# Mutating a minibinder against a DUF2147 domain-containing protein

The target is a DUF2147 domain-containing protein from Rhizobium.

Target sequence: MRNLGLRGGAVAALLSLSAGPLLAADLDGNWARGDGNAKVEIAPCGAQICATNTWIKPGSGSEKAGDKLVMRIDRTADGSYSGTAFDPQRNMTFKITVVVAEKKMTTKGCVAGGILCRAVNWSRID

Starting binder: DEEILKEFKPEVLEEMKAMVRKARREGKSREELKEAVFSLIKIEYPDAAIVKSKDKKKIDRFLDVLVDALKERVAREDGQ

Structure prediction before any mutation:
């Protein structure tokens, strides 16, 4: 009868960890843009997912560290997401698809029914 | 007029002309084409006065002139 209380506490703590939300965890972390001019951190931001510039190569353009992209995306397949993205710096909303593997990601943004699309490759830093 | 096209870097102008051709091929509306062109300008020229303007009618007139000039340029390149 000496150890009954200790067993119950440990089991309950482990079960609590398994109840976490199924979000876009494979997107989370730090990514380098394929042009070498930007690094971003992807993390949850409320009910959304944000990509925040952590570094911009000096003199490469008008982007700044701290600029963010706000995504409302859902999983469409393993490692695939689609939805909308909002760029508050440009006041632009666009359709976005994301394909991600362990160390590589491709993002494709489109406006006007696909008249303008941009695809960007990313490499995981962390 | 063609003077408006001189305001753009060559690579941006080529992308705008490709948008005109794509819109024609796919039956996209003039308003969809204007949206795409303005979106490209926001990306490539974020500090331009037309991008920062709060006058929607001024923006609309600018895009009408630009789209007409682009369509005229594309027609000459493709139809002749």

Every structure and outcome here is a computational prediction, and none has been tested in an experiment.

## 1. Ala23Met and Ala36Val

Do the binder mutations Ala23Met and Ala36Val leave predicted binding unchanged? No, it falls sharply.

In the starting binder, Ala36 on helix 3 rests against the target's Ile115, which Ala23 on helix 2 just grazes. With both enlarged, the binder can no longer be placed reliably on the target. Crowding around Ile115 is a plausible cause, though either mutation could be responsible. The starting design remains the current lead.

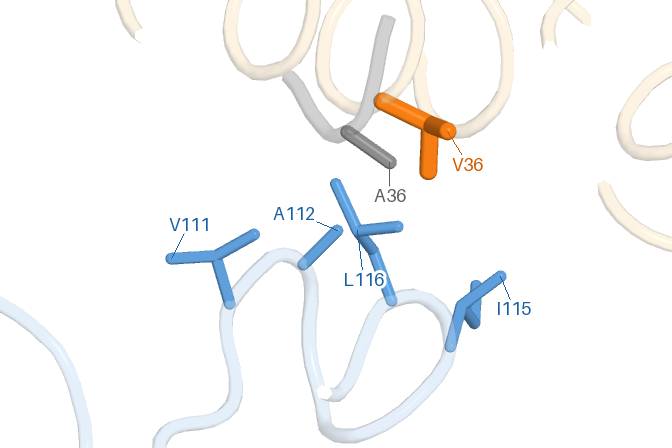
Ala36Val near the target's Ala112, Ile115 and Leu116, with the old side chain gray, the new one orange and target residues blue. Throughout, dashed lines are the polar contacts of just the one model drawn; the description keeps to bonds found in a majority of the models.

## 2. Leu40Ile and Lys42Tyr

Up, down or flat: where do Leu40Ile and Lys42Tyr take predicted binding? Down, a long way.

Both sit on helix 3. Lys42 hydrogen-bonds to the backbone of the target's Asn91 and lies against Met92, while Leu40 brushes the target's Leu116 and Arg118. The variant has no convincing bound arrangement. A rigid tyrosine may be a poor substitute for flexible lysine, and isoleucine's branch near the backbone may suit the helix less well.

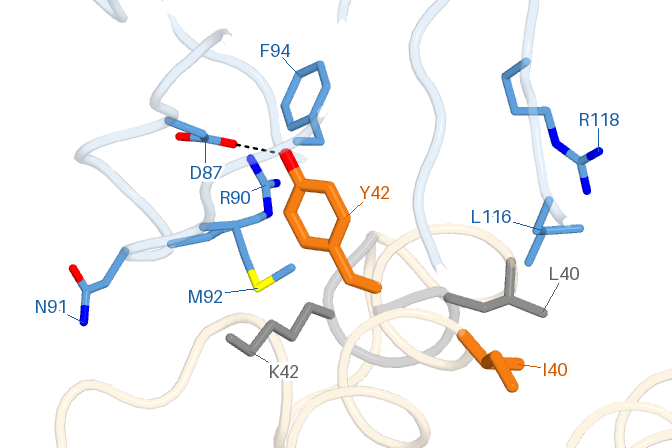
Lys42Tyr and Leu40Ile with the target's Asn91, Met92, Leu116 and Arg118.

## 3. Lys22Arg and Ala36Met

After Lys22Arg and Ala36Met, does modelled binding go down? Yes, steeply.

The binder's Lys22, on helix 2, and Ala36 both touch the target's Ile115, and after the swap the binder's placement is uncertain. This is the second loss involving a larger residue at 36, which suggests limited room there, although each came with another mutation.

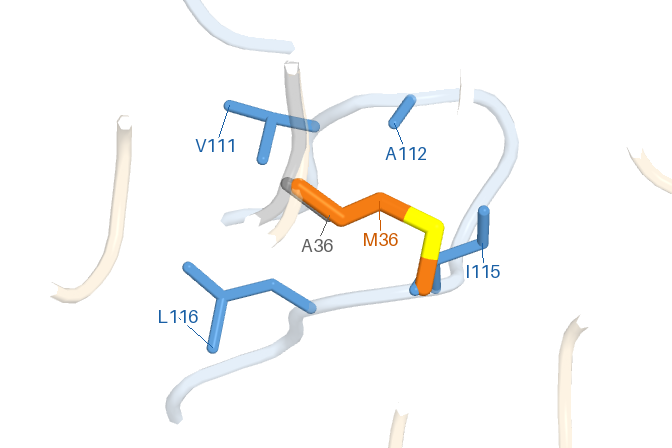
Ala36Met, overlaid on the earlier design's pose, near the target's Ala112, Ile115 and Leu116.

## 4. Lys28Ile

Is the Lys28Ile variant expected to bind worse? Yes, worse.

From a binder loop, Lys28 leans on the target's Ile115 and hydrogen-bonds to the backbone of Gly113. Isoleucine keeps the Ile115 contact, but its side chain cannot donate a hydrogen bond. Losing that bond probably explains the drop.

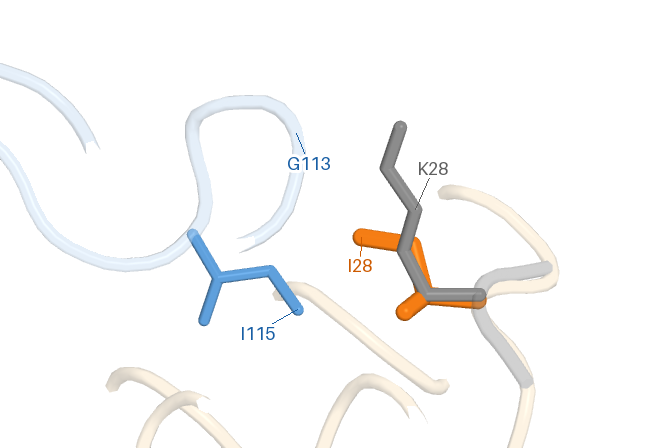
Lys28Ile beside the target's Gly113 and Ile115.

## 5. Met19Lys and Glu35Ile

Do Met19Lys and Glu35Ile leave computed binding where it was? No, it drops a great deal.

Met19 on helix 2 covers the target's Ile115 and Leu116, and Glu35 on helix 3 meets the target's Ala112. The variant yields no dependable complex. Putting a charge against two greasy side chains is a likely cost, but the effect of Glu35Ile cannot be separated from it.

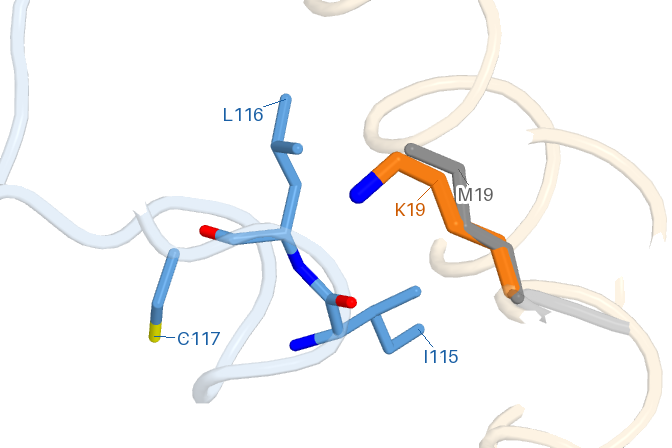
Met19Lys, overlaid on the earlier design's pose, with the target's Ile115, Leu116 and Cys117.

## 6. Lys22Leu and Leu40Tyr

Is predicted binding up, down or flat with Lys22Leu and Leu40Tyr? Far down.

Lys22 originally lies along the target's Ile115, and Leu40 only skims the target's Leu116 and Arg118. The new contacts are too uncertain to read. Tyrosine may be too bulky, or branched leucine may fit less well than lysine's slender chain.

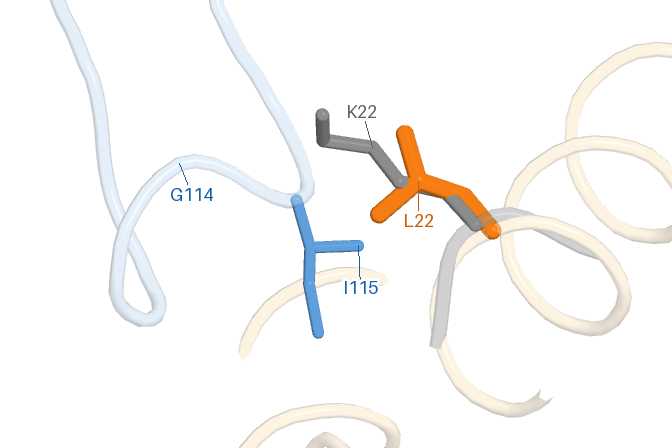
Lys22Leu next to the target's Gly114 and Ile115.

## 7. Leu40Lys and Ile43Asp

Does expected binding fall after Leu40Lys and Ile43Asp? Yes, heavily.

Ile43 on helix 3 makes a nonpolar contact with the target's Met92. Here it and the binder's Leu40 both become charged, and no clear binding mode remains. The cost of stripping water from those charges could explain the loss.

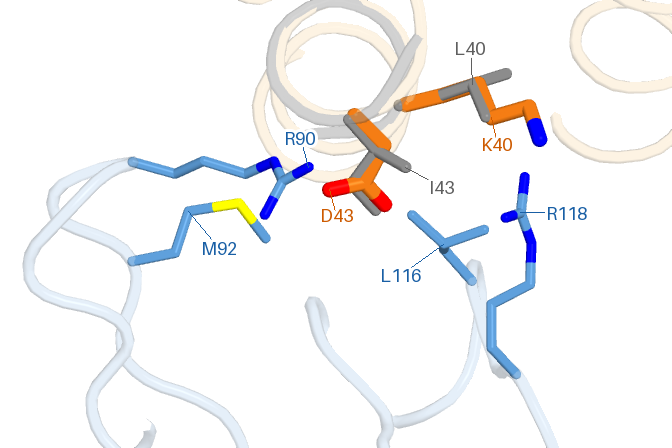
Ile43Asp and Leu40Lys, overlaid on the earlier design's pose, with the target's Met92, Leu116 and Arg118.

## 8. Met19Phe and Ile43Met

Is the variant with Met19Phe and Ile43Met predicted to bind worse? No, better, and it becomes the current lead.

Phe19 keeps methionine's contacts with the target's Ile115 and Leu116, now using a broad, rigid ring. Met43 still meets the target's Met92 and also reaches Arg118. Both positions stay hydrophobic and may fill their spaces more fully, though the gain belongs to the pair.

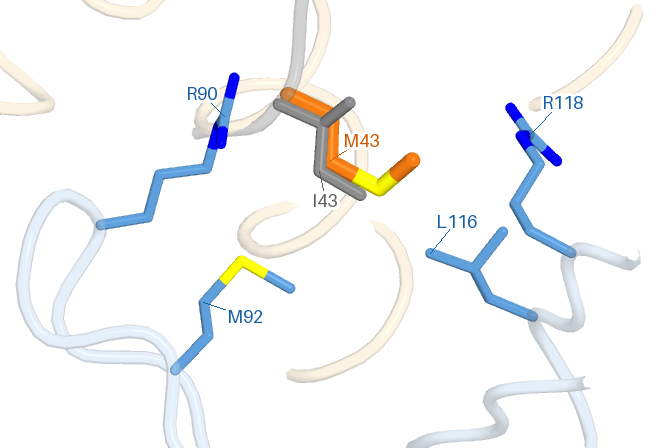
Ile43Met among the target's Arg90, Met92, Leu116 and Arg118.

## 9. Glu32Lys and Glu35Gln

Do Glu32Lys and Glu35Gln leave modelled binding unchanged? No, it is much weaker.

On helix 3, Glu32 lightly touches the target's Ala112, Gly113 and Ile115, and Glu35 sits against that same alanine. The variant cannot be positioned with confidence. Neither glutamate has a salt bridge with the target to lose, so the contacts do not explain a fall this large.

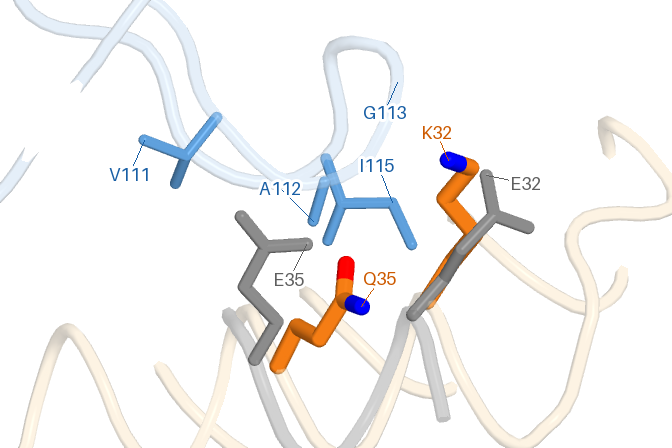
Glu32Lys and Glu35Gln near the target's Ala112, Gly113 and Ile115.

## 10. Phe19Leu and Met43Ile

Up, down or flat: how does computed binding respond to Phe19Leu and Met43Ile? Down, by a wide margin.

The binder gives up its ring against the target's Ile115 and Leu116 and the methionine that reaches Arg118, and no trustworthy complex emerges. Since the starting design tolerates Ile43, suspicion falls on leucine at 19.

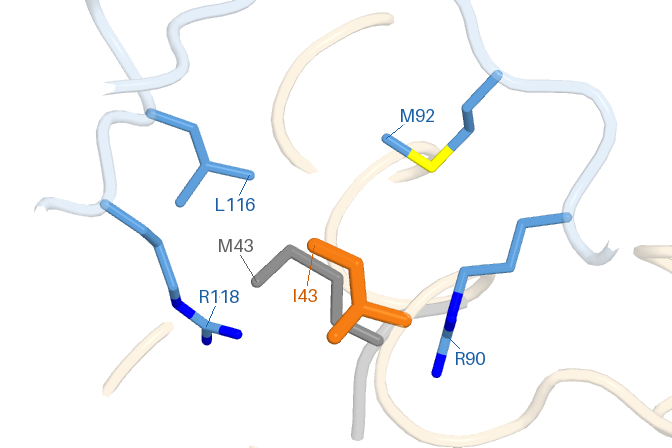
Met43Ile with the target's Met92, Leu116 and Arg118.

## 11. Phe19Ile

With Phe19Ile alone, does predicted binding go down? Yes, sharply.

Ile19 still contacts the target's Ile115 and Leu116, and the binder's Lys22 even gains a hydrogen bond to the backbone of the target's Gly114. Touching the same partners is apparently not enough. A short, branched side chain probably covers this patch less well than the ring.

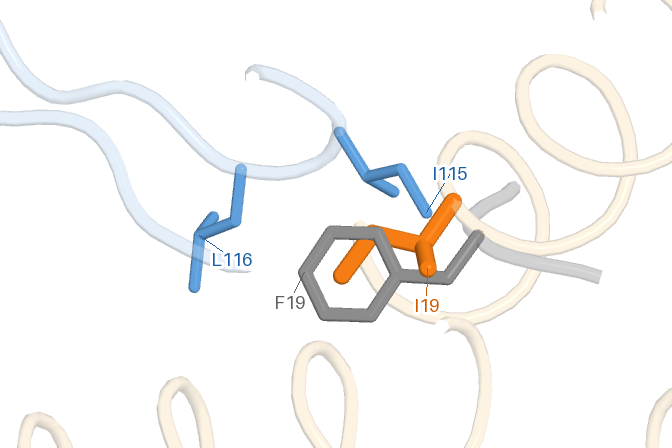
Phe19Ile beside the target's Ile115 and Leu116.

## 12. Ala18Glu and Lys71Glu

Should we expect worse binding from Ala18Glu and Lys71Glu? No, the prediction improves, and both join the current lead.

Neither position 18 on helix 2 nor position 71 on helix 4 has a lasting contact with the target, before or after. Elsewhere, the binder's Glu32 settles against the target's Ala112. The added negative charge may act indirectly, but the contacts offer no clear explanation.

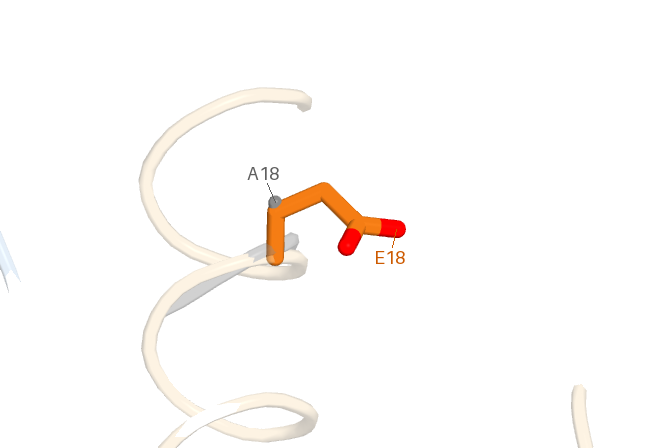
Ala18Glu, with no target residue near enough to draw.

## 13. Pro46Leu

Does Pro46Leu leave predicted binding unchanged? No, it goes down.

Pro46, in a binder loop, grazes the target's Ser62. Leucine lies against the target's Arg90 instead, and the binder's Lys22 picks up a hydrogen bond to the target's Gly114 backbone. These gains do not account for a loss. Perhaps proline's stiffness helps hold the loop in shape.

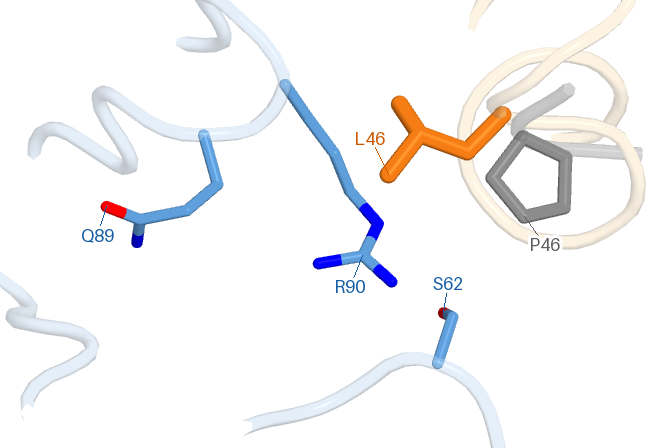
Pro46Leu near the target's Ser62, Gln89 and Arg90.

## 14. Glu32Leu

Does Glu32Leu send modelled binding up or down, or leave it flat? Up, so Leu32 enters the current lead.

Both side chains rest on the target's Ala112. Alanine's methyl group offers nothing to a carboxylate, so a nonpolar residue of similar size is probably the better match.

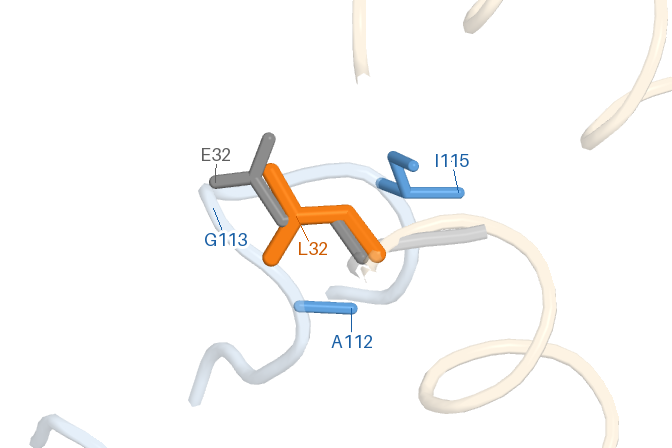
Glu32Leu with the target's Ala112, Gly113 and Ile115.

## 15. Phe19Trp and Met43Leu

After Phe19Trp and Met43Leu, does computed binding decline? Yes, greatly.

Trp19 retains the contacts with the target's Ile115 and Leu116. Leu43 keeps the target's Met92 but trades Arg118 for Arg90. The larger ring may fit poorly, the Arg118 contact may be missed, or both.

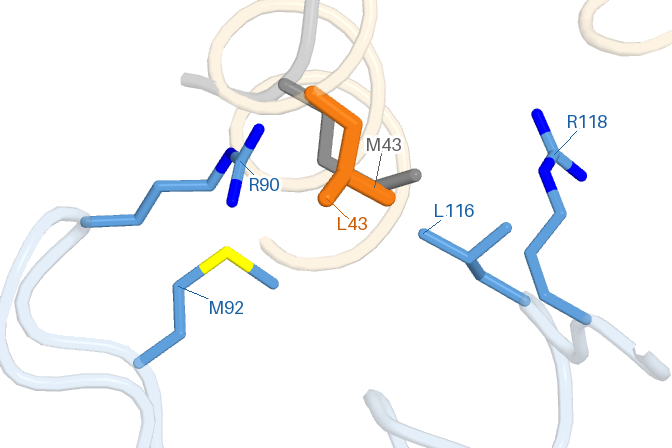
Met43Leu among the target's Arg90, Met92 and Arg118.

## 16. Leu32Tyr

Is the Leu32Tyr variant predicted to bind worse? Yes, far worse.

Leu32 sits against the target's Ala112, whereas tyrosine leaves the binder without a well-defined position. This stretch of target loop seems to accept a medium-sized side chain more readily than a large ring.

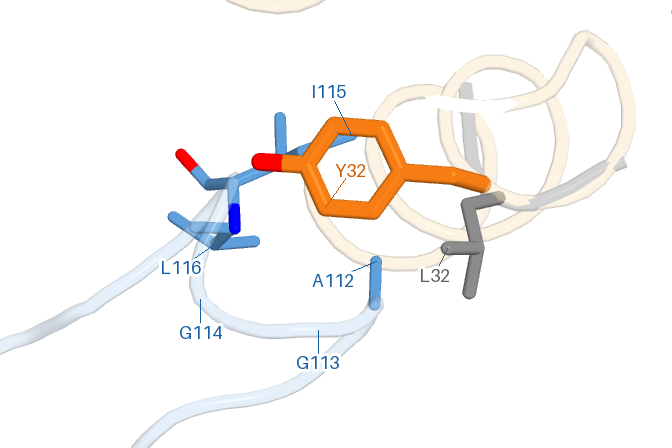
Leu32Tyr, overlaid on the earlier design's pose, near the target's Ala112, Gly113 and Ile115.

## 17. Lys42Arg and Met43Phe

Do Lys42Arg and Met43Phe leave expected binding as it is? No, it falls steeply.

Arg42 touches the target's Met92, as Lys42 does in the current lead, where the early hydrogen bond to Asn91 is already absent. Phe43 keeps the target's Met92 and adds Arg90 and Leu116, but loses Arg118. That loss echoes step 15, although Lys42Arg may share the blame.

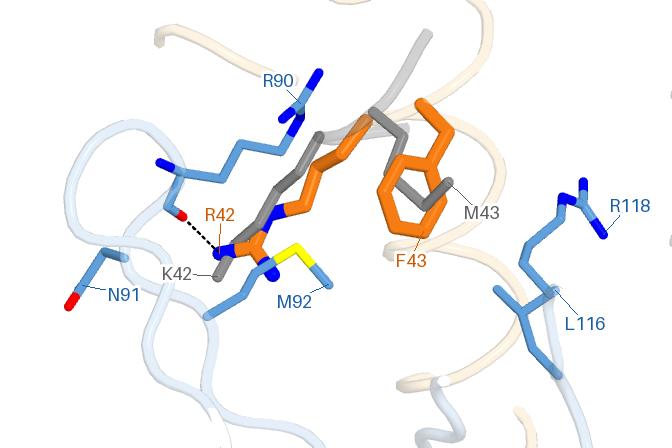
Met43Phe and Lys42Arg with the target's Arg90, Met92, Leu116 and Arg118.

## 18. Gly79Asn

Up, down or flat: what does Gly79Asn do to predicted binding? It stays about flat, and the current lead keeps glycine.

Position 79 lies in the binder's tail, where neither residue makes a persistent contact with the target.

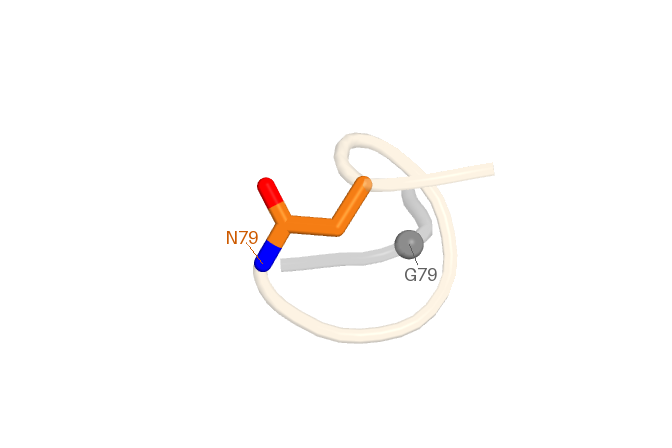
Gly79Asn, with no target residue close enough to show.

## 19. Leu40Ile and Glu44Ser

Does modelled binding go down after Leu40Ile and Glu44Ser? Yes, a long way.

Leu40 brushes the target's Leu116 and Arg118. Glu44, also on helix 3, forms a salt bridge with that arginine in the starting design but only grazes it in the current lead. The variant has no reliable placement, which such light contacts hardly explain. Leu40Ile also features in step 2, so leucine may support the binder's own fold, though it is never changed alone.

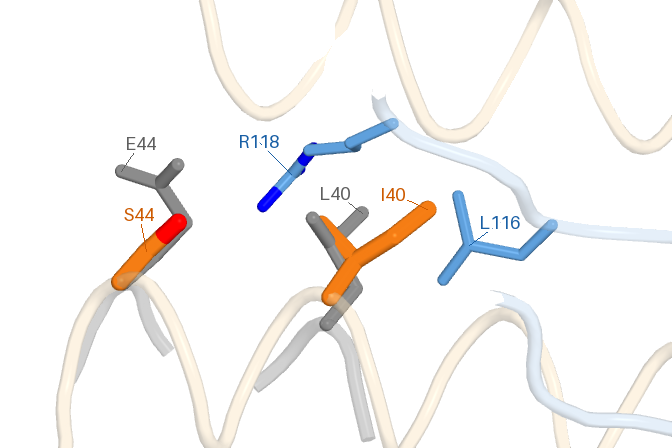
Leu40Ile and Glu44Ser beside the target's Leu116 and Arg118.

## What this target wants from a binder

The best design carries Ala18Glu, Met19Phe, Glu32Leu, Ile43Met and Lys71Glu. It is predicted to bind far better than the starting design, with a confidently modelled interface.

Final binder: DEEILKEFKPEVLEEMKEFVRKARREGKSRELLKEAVFSLIKMEYPDAAIVKSKDKKKIDRFLDVLVDALEERVAREDGQ

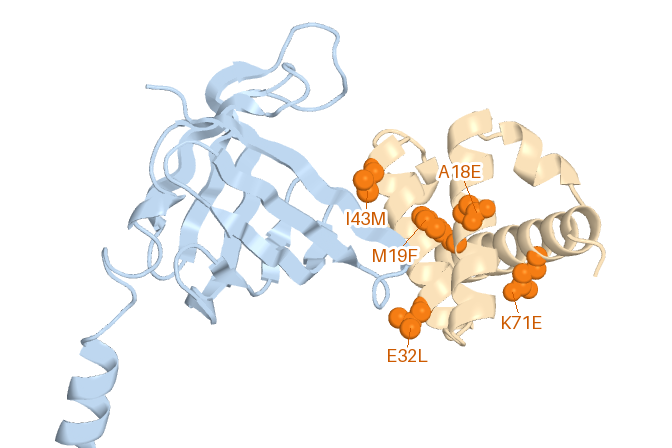
The final complex, with the target pale blue, the binder pale orange and side chains that differ from the start as orange spheres.

The predictions favor a binder that closely surrounds the target's Ile115. The binder's Phe19 covers both that residue and the neighboring Leu116, while its Lys22, Lys28 and small Ala36 complete the enclosure. Position 28 appears to need a hydrogen-bond donor for the target's Gly113 backbone. Against the target's Ala112, a medium-sized nonpolar residue, Leu32, is favored alongside the binder's Glu35.

Nearby, the binder's Lys42 and Met43 lie against the target's Met92. A long, flexible, nonpolar side chain seems to suit 43, where methionine also reaches the target's Arg118. That arginine forms a salt bridge with the binder's Glu15, which is never mutated here.

The clearest things to avoid, each predicted to weaken binding on its own, are isoleucine at binder positions 19 or 28, tyrosine at 32 and leucine in place of Pro46. Paired mutations argue more tentatively against charges at 19, 40 or 43, larger residues at 36, and replacing Leu40 at all. Across this site, the predictions favor hydrophobic side chains of a particular size and shape over simply adding bulk.